The target is an aminotransferase from Bacteroidota.

Target sequence: MKIESTSANGNFEIKNNGKKLLELIYSNWFASNAQTSFNSINIEIKPKSIWQNKFDILKNGINKGDISFNWKGNVIIKLENENKVQNQYLLKAIGFWKLGFELIDEKENKILFLKPNFNWKKVNYNYEVELNDQEENKELIELLIYSGFGANLYMTMMMAG

Starting minibinder, 91 residues: GRVVTLEEALFEMKRAFRFMRVGARLILKRYPDISEEEFERAAREELSELREEFRGLEYESEEDRRRVLEEFDEAAREFLEYVRRLWRESR

Modelled complex:
Amino acid sequence: MKIESTSANGNFEIKNNGKKLLELIYSNWFASNAQTSFNSINIEIKPKSIWQNKFDILKNGINKGDISFNWKGNVIIKLENENKVQNQYLLKAIGFWKLGFELIDEKENKILFLKPNFNWKKVNYNYEVELNDQEENKELIELLIYSGFGANLYMTMMMAG
Amino acid sequence: GRVVTLEEALFEMKRAFRFMRVGARLILKRYPDISEEEFERAAREELSELREEFRGLEYESEEDRRRVLEEFDEAAREFLEYVRRLWRESR
């Protein structure tokens, strides 16, 4: 499974075995407002401060979670599940020379790993997705949306500095 | 939370301020009409939140916490001067 950049604005596709599952589209390259459609649900990620380090996750216009960039370099993803319970995930940048992103849950279980590589044609990042023995399902695909968004956010902060 | 050393906390702080300087530059690109008052207020709010994160870490000693917060306050003054300069130069 792969996350592949489709534009310099940060747009990306999630693909499984070469098959496109969805595309996340940003409104412009300086705004982190992004949206996609998955399983007939419109998902929108909207900034909630001018720092663009905190975002609401809207599903069909209803707030169902948030994403935040901690200035210490951690991305925190909070999602309301089907039972109205909030789950928290941490996307951590790991490594210095071989940068990667590890998504972990509240029990510190490893969910997935993103290995970045730079796409010179799109002037943005692709990510190879490594799953930690998890079955592919709709919840995992949704977490990939937010993990790709968070990794791109981190890369923006790293490259501009 | 695990116990953080003084060196680890100071390293994380230096990185955090590098990221905040980037964030400040991006604000001016995204909101070119932002007032000086609004820009500085936004910076002070983020500094307040960040300070509480560093204060709330678990340190090896209370002396380490005190030292980190002293370094934080100095870095924060430098950051606010950077923010004011950045705003003036963008006019």
């Amino acid at each position: 499974m792969k996350i592949e950049s489709t534009s310099a604005n940060g747009n990306f596709e999630i693909k499984n075995n070469g098959k496109k599952l969805l595309e996340l589209i940003y409104s412009n390259w300086f705004a982190s407002n992004a949206q996609t459609s998955f399983n007939s649900i419109n998902i929108e990620i909207k900034p909630k401060s001018i720092w663009q380090n905190k975002f609401d996750i809207l599903k069909n216009g209803i707030n169902k979670g948030d994403i935040s960039f901690n200035w210490k370099g951690n991305v925190i993803i909070k999602l309301e599940n089907e039972n109205k319970v909030q789950n928290q995930y941490l996307l951590k940048a790991i490594g210095f020379w071989k940068l990667g992103f590890e998504l972990i849950d509240e029990k510190e279980n490893k969910i997935l790993f993103l290995k970045p590589n730079f796409n010179w044609k799109k002037v943005n990042y692709n990510y190879e997705v490594e799953l930690n023995d998890q079955e592919e399902n709709k919840e995992l695909i949704e977490l990939l949306i937010y993990s790709g968004f968070g990794a791109n956010l981190y890369m923006t902060m790293m490259m501009a500095g | 939370g695990r116990v953080v050393t003084l060196e680890e906390a100071l390293f994380e702080m230096k990185r955090a301020f590098r990221f905040m300087r980037v964030g400040a530059r991006l604000i001016l690109k995204r909101y070119p009409d932002i007032s000086e008052e609004e820009f500085e207020r936004a910076a002070r709010e983020e500094l307040s939140e960040l300070r509480e994160e560093f204060r709330g870490l678990e340190y090896e000693s209370e002396e380490d916490r005190r030292r980190v917060l002293e370094e934080f306050d100095e870095a924060a003054r430098e950051f606010l001067e950077y923010v004011r300069r950045l705003w003036r130069e963008s006019r």

All structures here are computed models of binder and target, and all binding outcomes are predictions, not measurements.

## Step 1: A24W, I27Y, E53Q

The predicted effect of A24W, I27Y and E53Q on binding is strongly unfavorable. In the starting binder, Ala24 and Ile27 of helix 1 rest against the target's Trp51, Ile27 also meets target Ile50, and Glu53 of helix 2 hydrogen-bonds to target Asn70. The variant cannot be placed reliably. Two new rings may crowd Trp51, but no single mutation can be blamed.

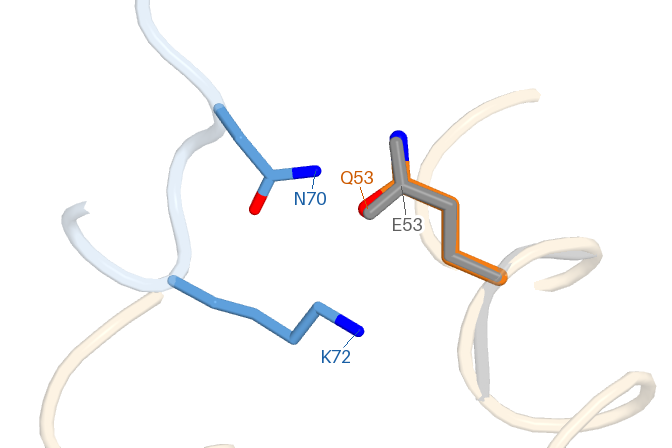
E53Q near target Asn70 and Lys72, overlaid on the earlier pose, with the old side chain gray, the new one orange and target residues blue. In every panel, a dashed line is a polar contact in that particular model; the description keeps to bonds found in a majority of the models.

## Step 2: E53Y

If the starting binder undergoes E53Y, its complex with the target is predicted to form far less readily. A bulky, neutral ring replaces the carboxylate that bonded to target Asn70. No dependable binding geometry emerges, so a poor fit at this polar spot is only an inference.

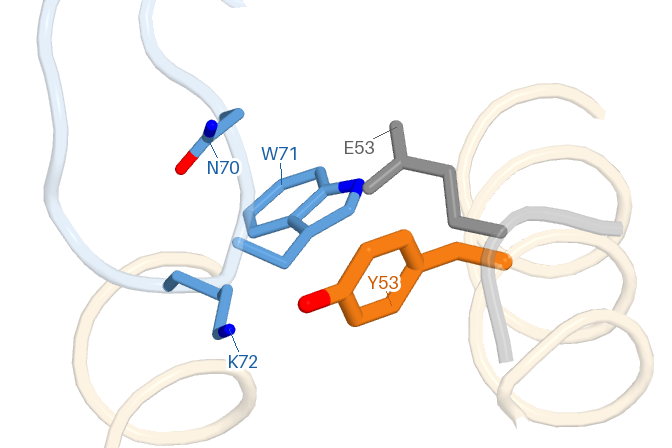
E53Y beside target Asn70, Trp71 and Lys72.

## Step 3: R30N, A43E, E46K

Computed for R30N, A43E and E46K: much weaker binding, with no trustworthy arrangement of the chains. Binder Arg30 originally hydrogen-bonds to the backbone of target Phe30, while binder Ala43 grazes target Trp51. Binder Glu46, on helix 2, lies against the target's Trp51, hydrogen-bonds to Asn53 and Trp71, and forms a salt bridge with Lys54. Reversing its charge could repel that lysine, though the other mutations may contribute.

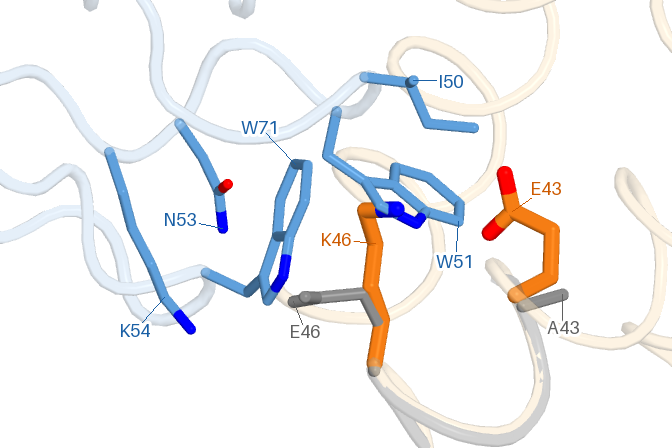
E46K and A43E overlaid on the earlier pose, with target Ile50, Trp51, Asn53, Lys54 and Trp71.

## Step 4: V22F, F54D, F79W

For V22F, F54D and F79W, the modelled effect on binding is very unfavorable. Each helix has a packing residue altered: binder Val22 meets target Met157 and Ala160, binder Phe54 meets target Lys72, and binder Phe79 meets target Trp51. Enlarging two and making another short and charged may spoil the fit, but the complex is too uncertain to tell.

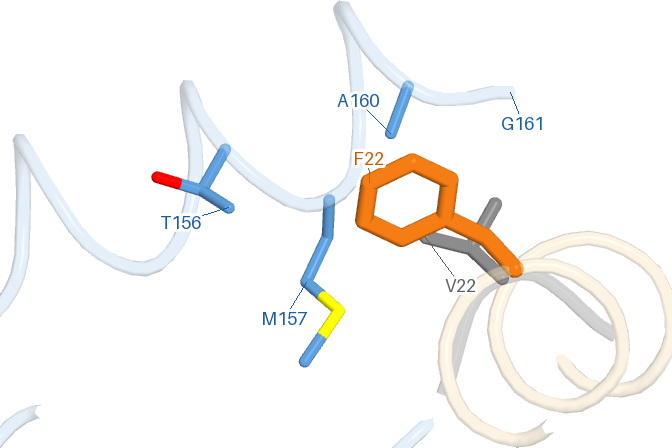
V22F overlaid on the earlier pose, near target Thr156, Met157, Ala160 and Gly161.

## Step 5: A24F

With A24F, the complex is expected to form far less readily, and the binder finds no convincing placement. Its Ala24 offers only a methyl group to target Trp51. There is probably no room for a ring, which also fits the result with tryptophan in step 1.

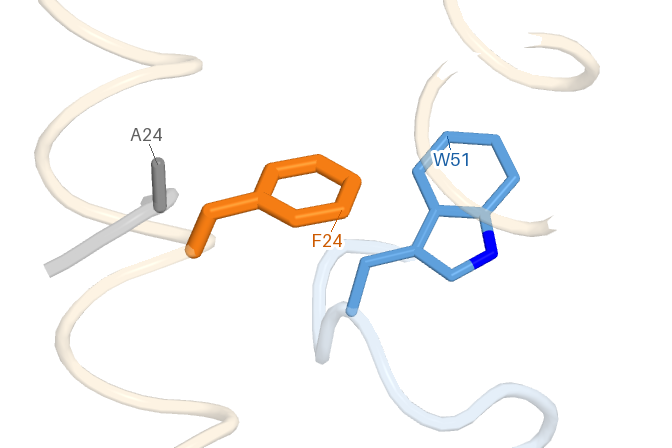
A24F next to target Trp51.

## Step 6: E46N

Computed for E46N: much weaker binding to the target. Asparagine is polar, but it is shorter than glutamate and cannot form the salt bridge with target Lys54. It may also fall short of target Asn53 and Trp71, although its contacts cannot be read reliably.

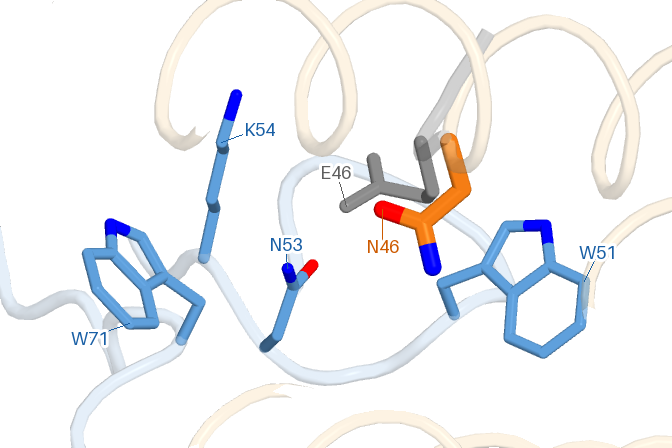
E46N among target Trp51, Asn53, Lys54 and Trp71.

## Step 7: F19S, I27L, E53Y

Together, F19S, I27L and E53Y have a strongly unfavorable predicted effect, leaving the binder's position unresolved. Its Phe19, on helix 1, normally sits against a hydrophobic patch of target Phe69, Trp71, Met157 and Met158. Serine would cover this poorly, and leucine at 27 could alter packing near target Ile50. However, E53Y is damaging alone, so neither companion can be judged.

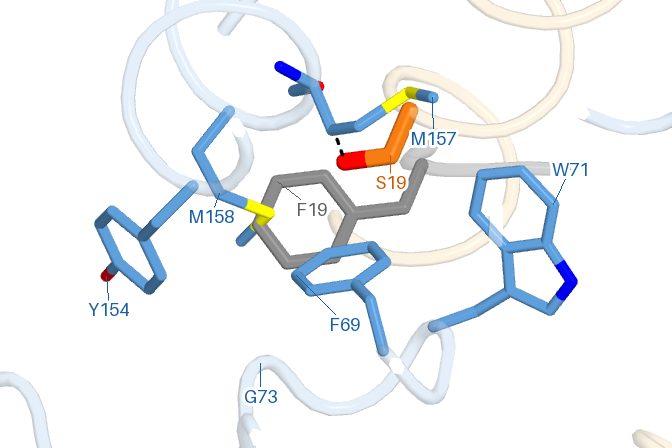
F19S facing target Phe69, Trp71, Met157 and Met158.

## Step 8: K29E

If the binder undergoes K29E, the complex is predicted to form less readily. Binder Lys29, on helix 1, only brushes target Phe30, and the variant has no well-defined placement. The contacts do not explain the cost of this charge reversal.

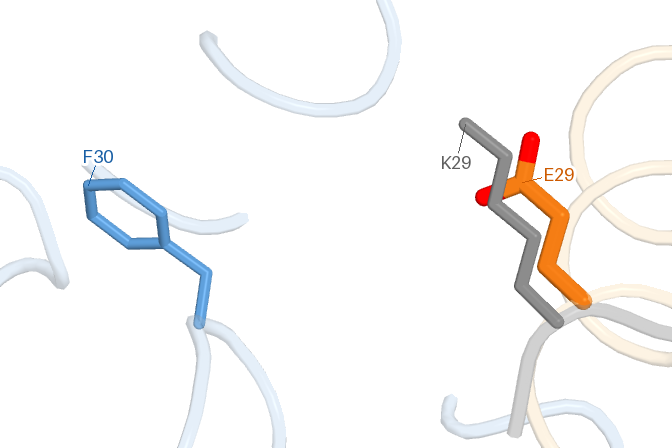
K29E near target Phe30.

## Step 9: E12K, F19H, E49D

Computed for E12K, F19H and E49D: much weaker binding, without a reliable structure. Binder Glu12, which skims target Lys72, becomes positive, and binder Glu49, paired with target Lys54, becomes shorter. Histidine at 19 brings polarity to the hydrophobic patch. Any of these could hurt.

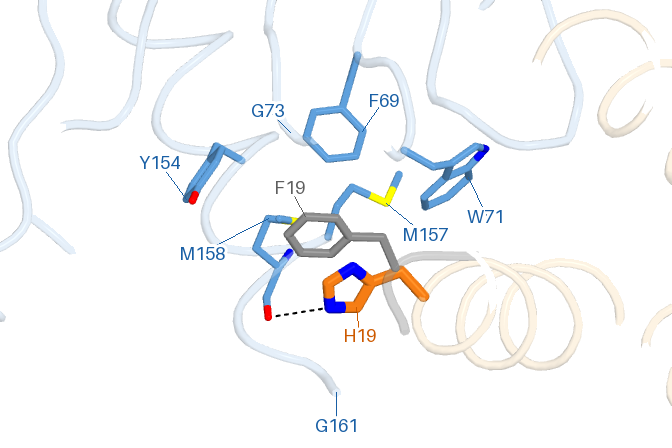
F19H with target Phe69, Trp71, Met157 and Met158.

## Step 10: F19L

The predicted effect of F19L on binding is strongly unfavorable, and the modelled complex is doubtful. Leucine keeps the position nonpolar but lacks the flat ring that met the target's aromatics and methionines. In this setting, shape apparently matters as well as hydrophobicity. The starting binder remains the best design so far.

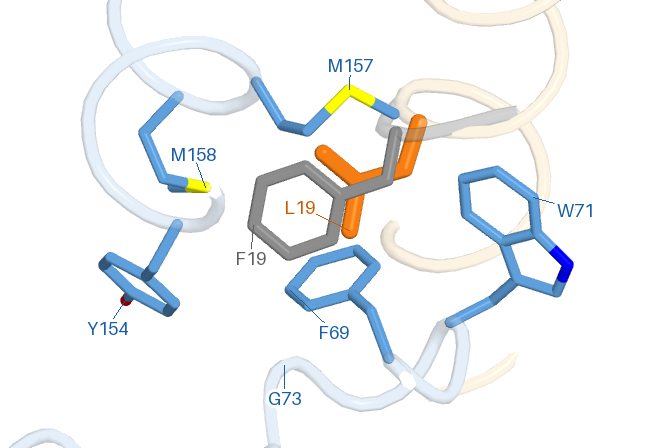
F19L beside target Phe69, Trp71, Met157 and Met158.

## Step 11: A42S

With A42S, the complex is expected to form far more readily. Binder Ala42, on helix 2, touches target Ile50 and Trp51 and bonds to Trp51 through its backbone. Serine still touches Ile50 and hydrogen-bonds to Trp51, while the bond from binder Glu53 to target Asn70 disappears, so that bond seems dispensable. A small hydroxyl may suit the edge of this target loop, but the contacts hardly explain so large a gain. A42S is carried forward.

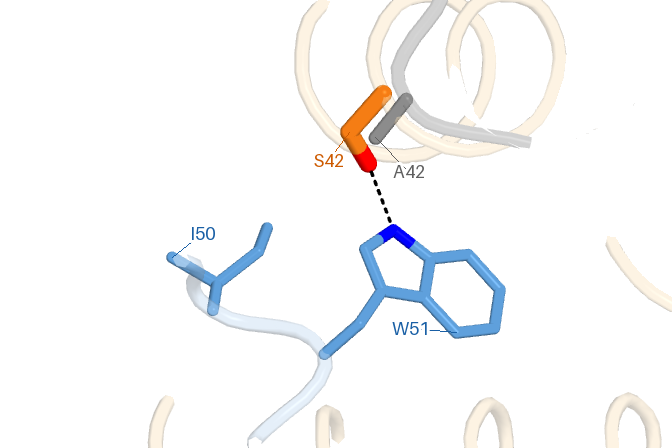
A42S alongside target Ile50 and Trp51.

## Step 12: V22W

Computed for V22W, added to the Ser42 design: much weaker binding. Binder Val22 fits against Met157 and Ala160 on a target helix. The larger indole may be hard to accommodate among its present neighbors, though no credible placement is available to show this.

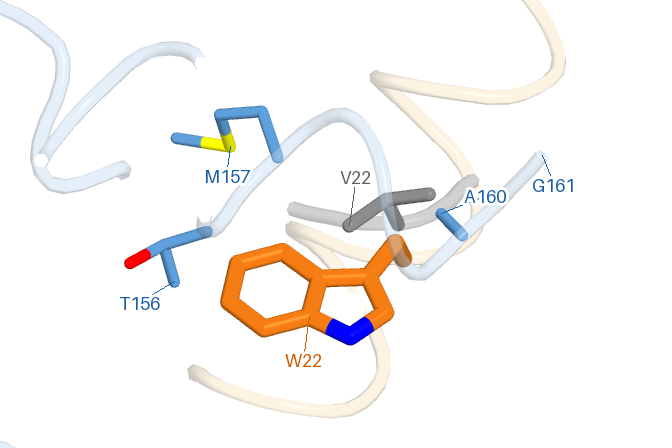
V22W near target Thr156, Met157, Ala160 and Gly161.

## Step 13: F19I

The modelled effect of F19I on the Ser42 design's binding is strongly unfavorable. Binder Phe19 reaches the target's Phe69, Trp71, Gly73, Met157 and Met158, whereas isoleucine retains only Phe69 and Met158. The smaller, branched side chain appears to leave the patch underfilled.

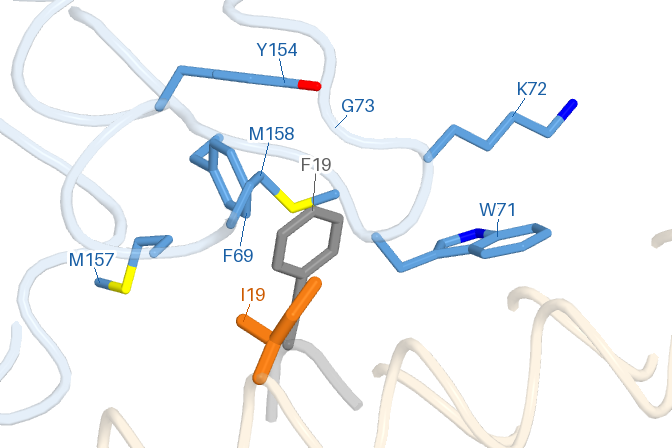
F19I with target Phe69, Trp71, Gly73, Met157 and Met158.

## Step 14: F19I, V22W, G23A

If the Ser42 design undergoes F19I, V22W and G23A together, its complex is predicted to form more readily. Binder Ile19 now meets target Trp71, Met157 and Met158. Binder Trp22 keeps valine's partners and adds target Phe30, and binder Ala23 nestles against target Trp51 and Trp71, which glycine scarcely reached. The binder's Arg15, Arg18 and Leu50 gain contacts with target Met158, Gly161 and Lys72 respectively, while its Ser42 loses contact with target Ile50.

Two mutations that each hurt alone thus belong to a favorable set. Perhaps a smaller residue at 19 complements a larger one a helical turn away, while alanine fills a gap and steadies the helix. G23A is not tested alone, so the credit belongs to the combination, and all three are kept.

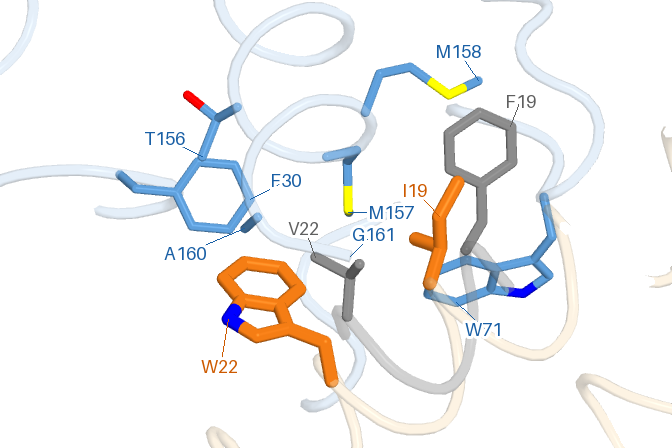
F19I and V22W among target Phe30, Trp71, Met157, Met158 and Ala160.

## Step 15: F39L

Computed for F39L: tighter binding than the best design so far. Binder Phe39, on helix 2, leans on target Trp51, which leucine only grazes. Elsewhere, binder Arg15 gains a hydrogen bond to the backbone of target Lys72, and binder Ile19 picks up target Phe69. Less bulk here may let the rest of the interface settle. F39L is retained.

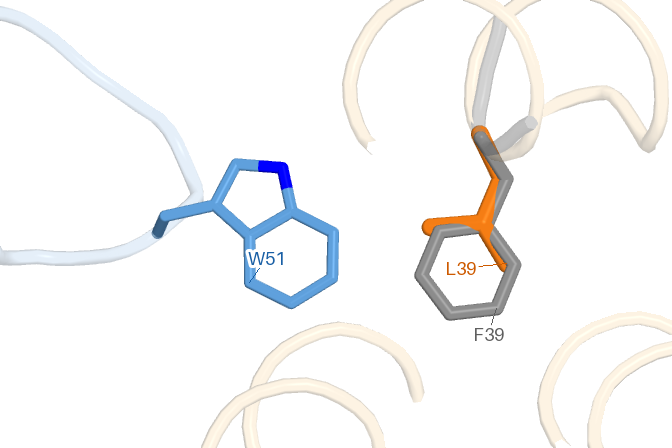
F39L beside target Trp51.

## Step 16: E46I

The predicted effect of E46I on the Leu39 design's binding is strongly unfavorable, and the chains have no dependable arrangement. Isoleucine might still touch target Trp51, but its side chain cannot bond to target Asn53, Trp71 or Lys54. As with asparagine and lysine, losing the carboxylate is the likely problem, and binder Glu46 stays.

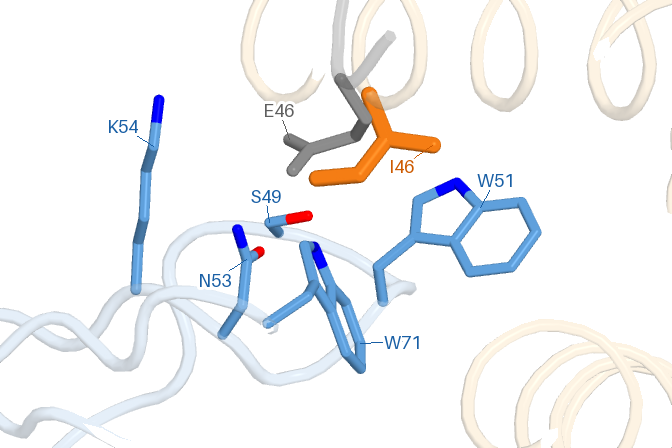
E46I among target Ser49, Trp51, Asn53, Lys54 and Trp71.

## What the target wants

The best design overall carries F19I, V22W, G23A, F39L and A42S, and its predicted binding is far better than at the start, with a confidently modelled interface.

Final sequence: GRVVTLEEALFEMKRAFRIMRWAARLILKRYPDISEEELERSAREELSELREEFRGLEYESEEDRRRVLEEFDEAAREFLEYVRRLWRESR

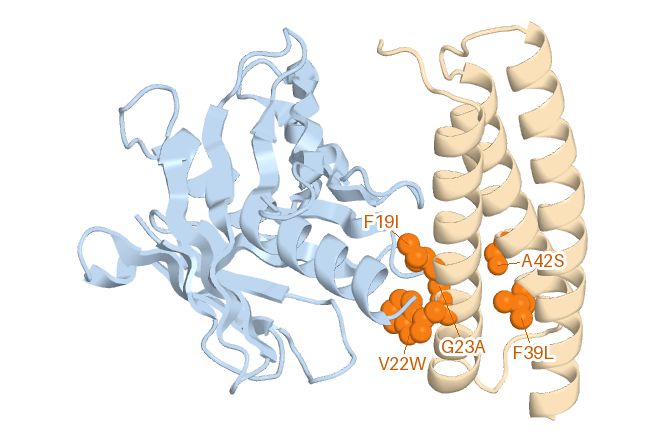
The whole final complex, with the target pale blue, the binder pale orange and side chains that differ from the start as orange spheres.

The predictions favor a binder that surrounds the target's loop tryptophans, Trp51 and Trp71. Small alanines at binder positions 16, 23, 24 and 43 lie against these rings, flanked by the larger hydrophobic Met20, Ile27, Leu50 and Phe79. Near target Trp51, serine is favored over alanine at binder position 42, and leucine over phenylalanine at 39.

The favored polar anchor is binder Glu46, whose length and charge suit target Asn53, Trp71 and Lys54. Binder Glu49 and Glu53 add salt bridges to target Lys54 and Lys72 respectively. The patch around target Met157 and Met158 calls for hydrophobic residues chosen as a group: Phe19 with Val22 and Gly23 serves in the binder, but Ile19 with Trp22 and Ala23 is predicted to do better.

The predictions argue against a ring at binder position 24, tyrosine at 53, glutamate at 29, replacing Glu46, and shrinking residue 19 or enlarging residue 22 in isolation.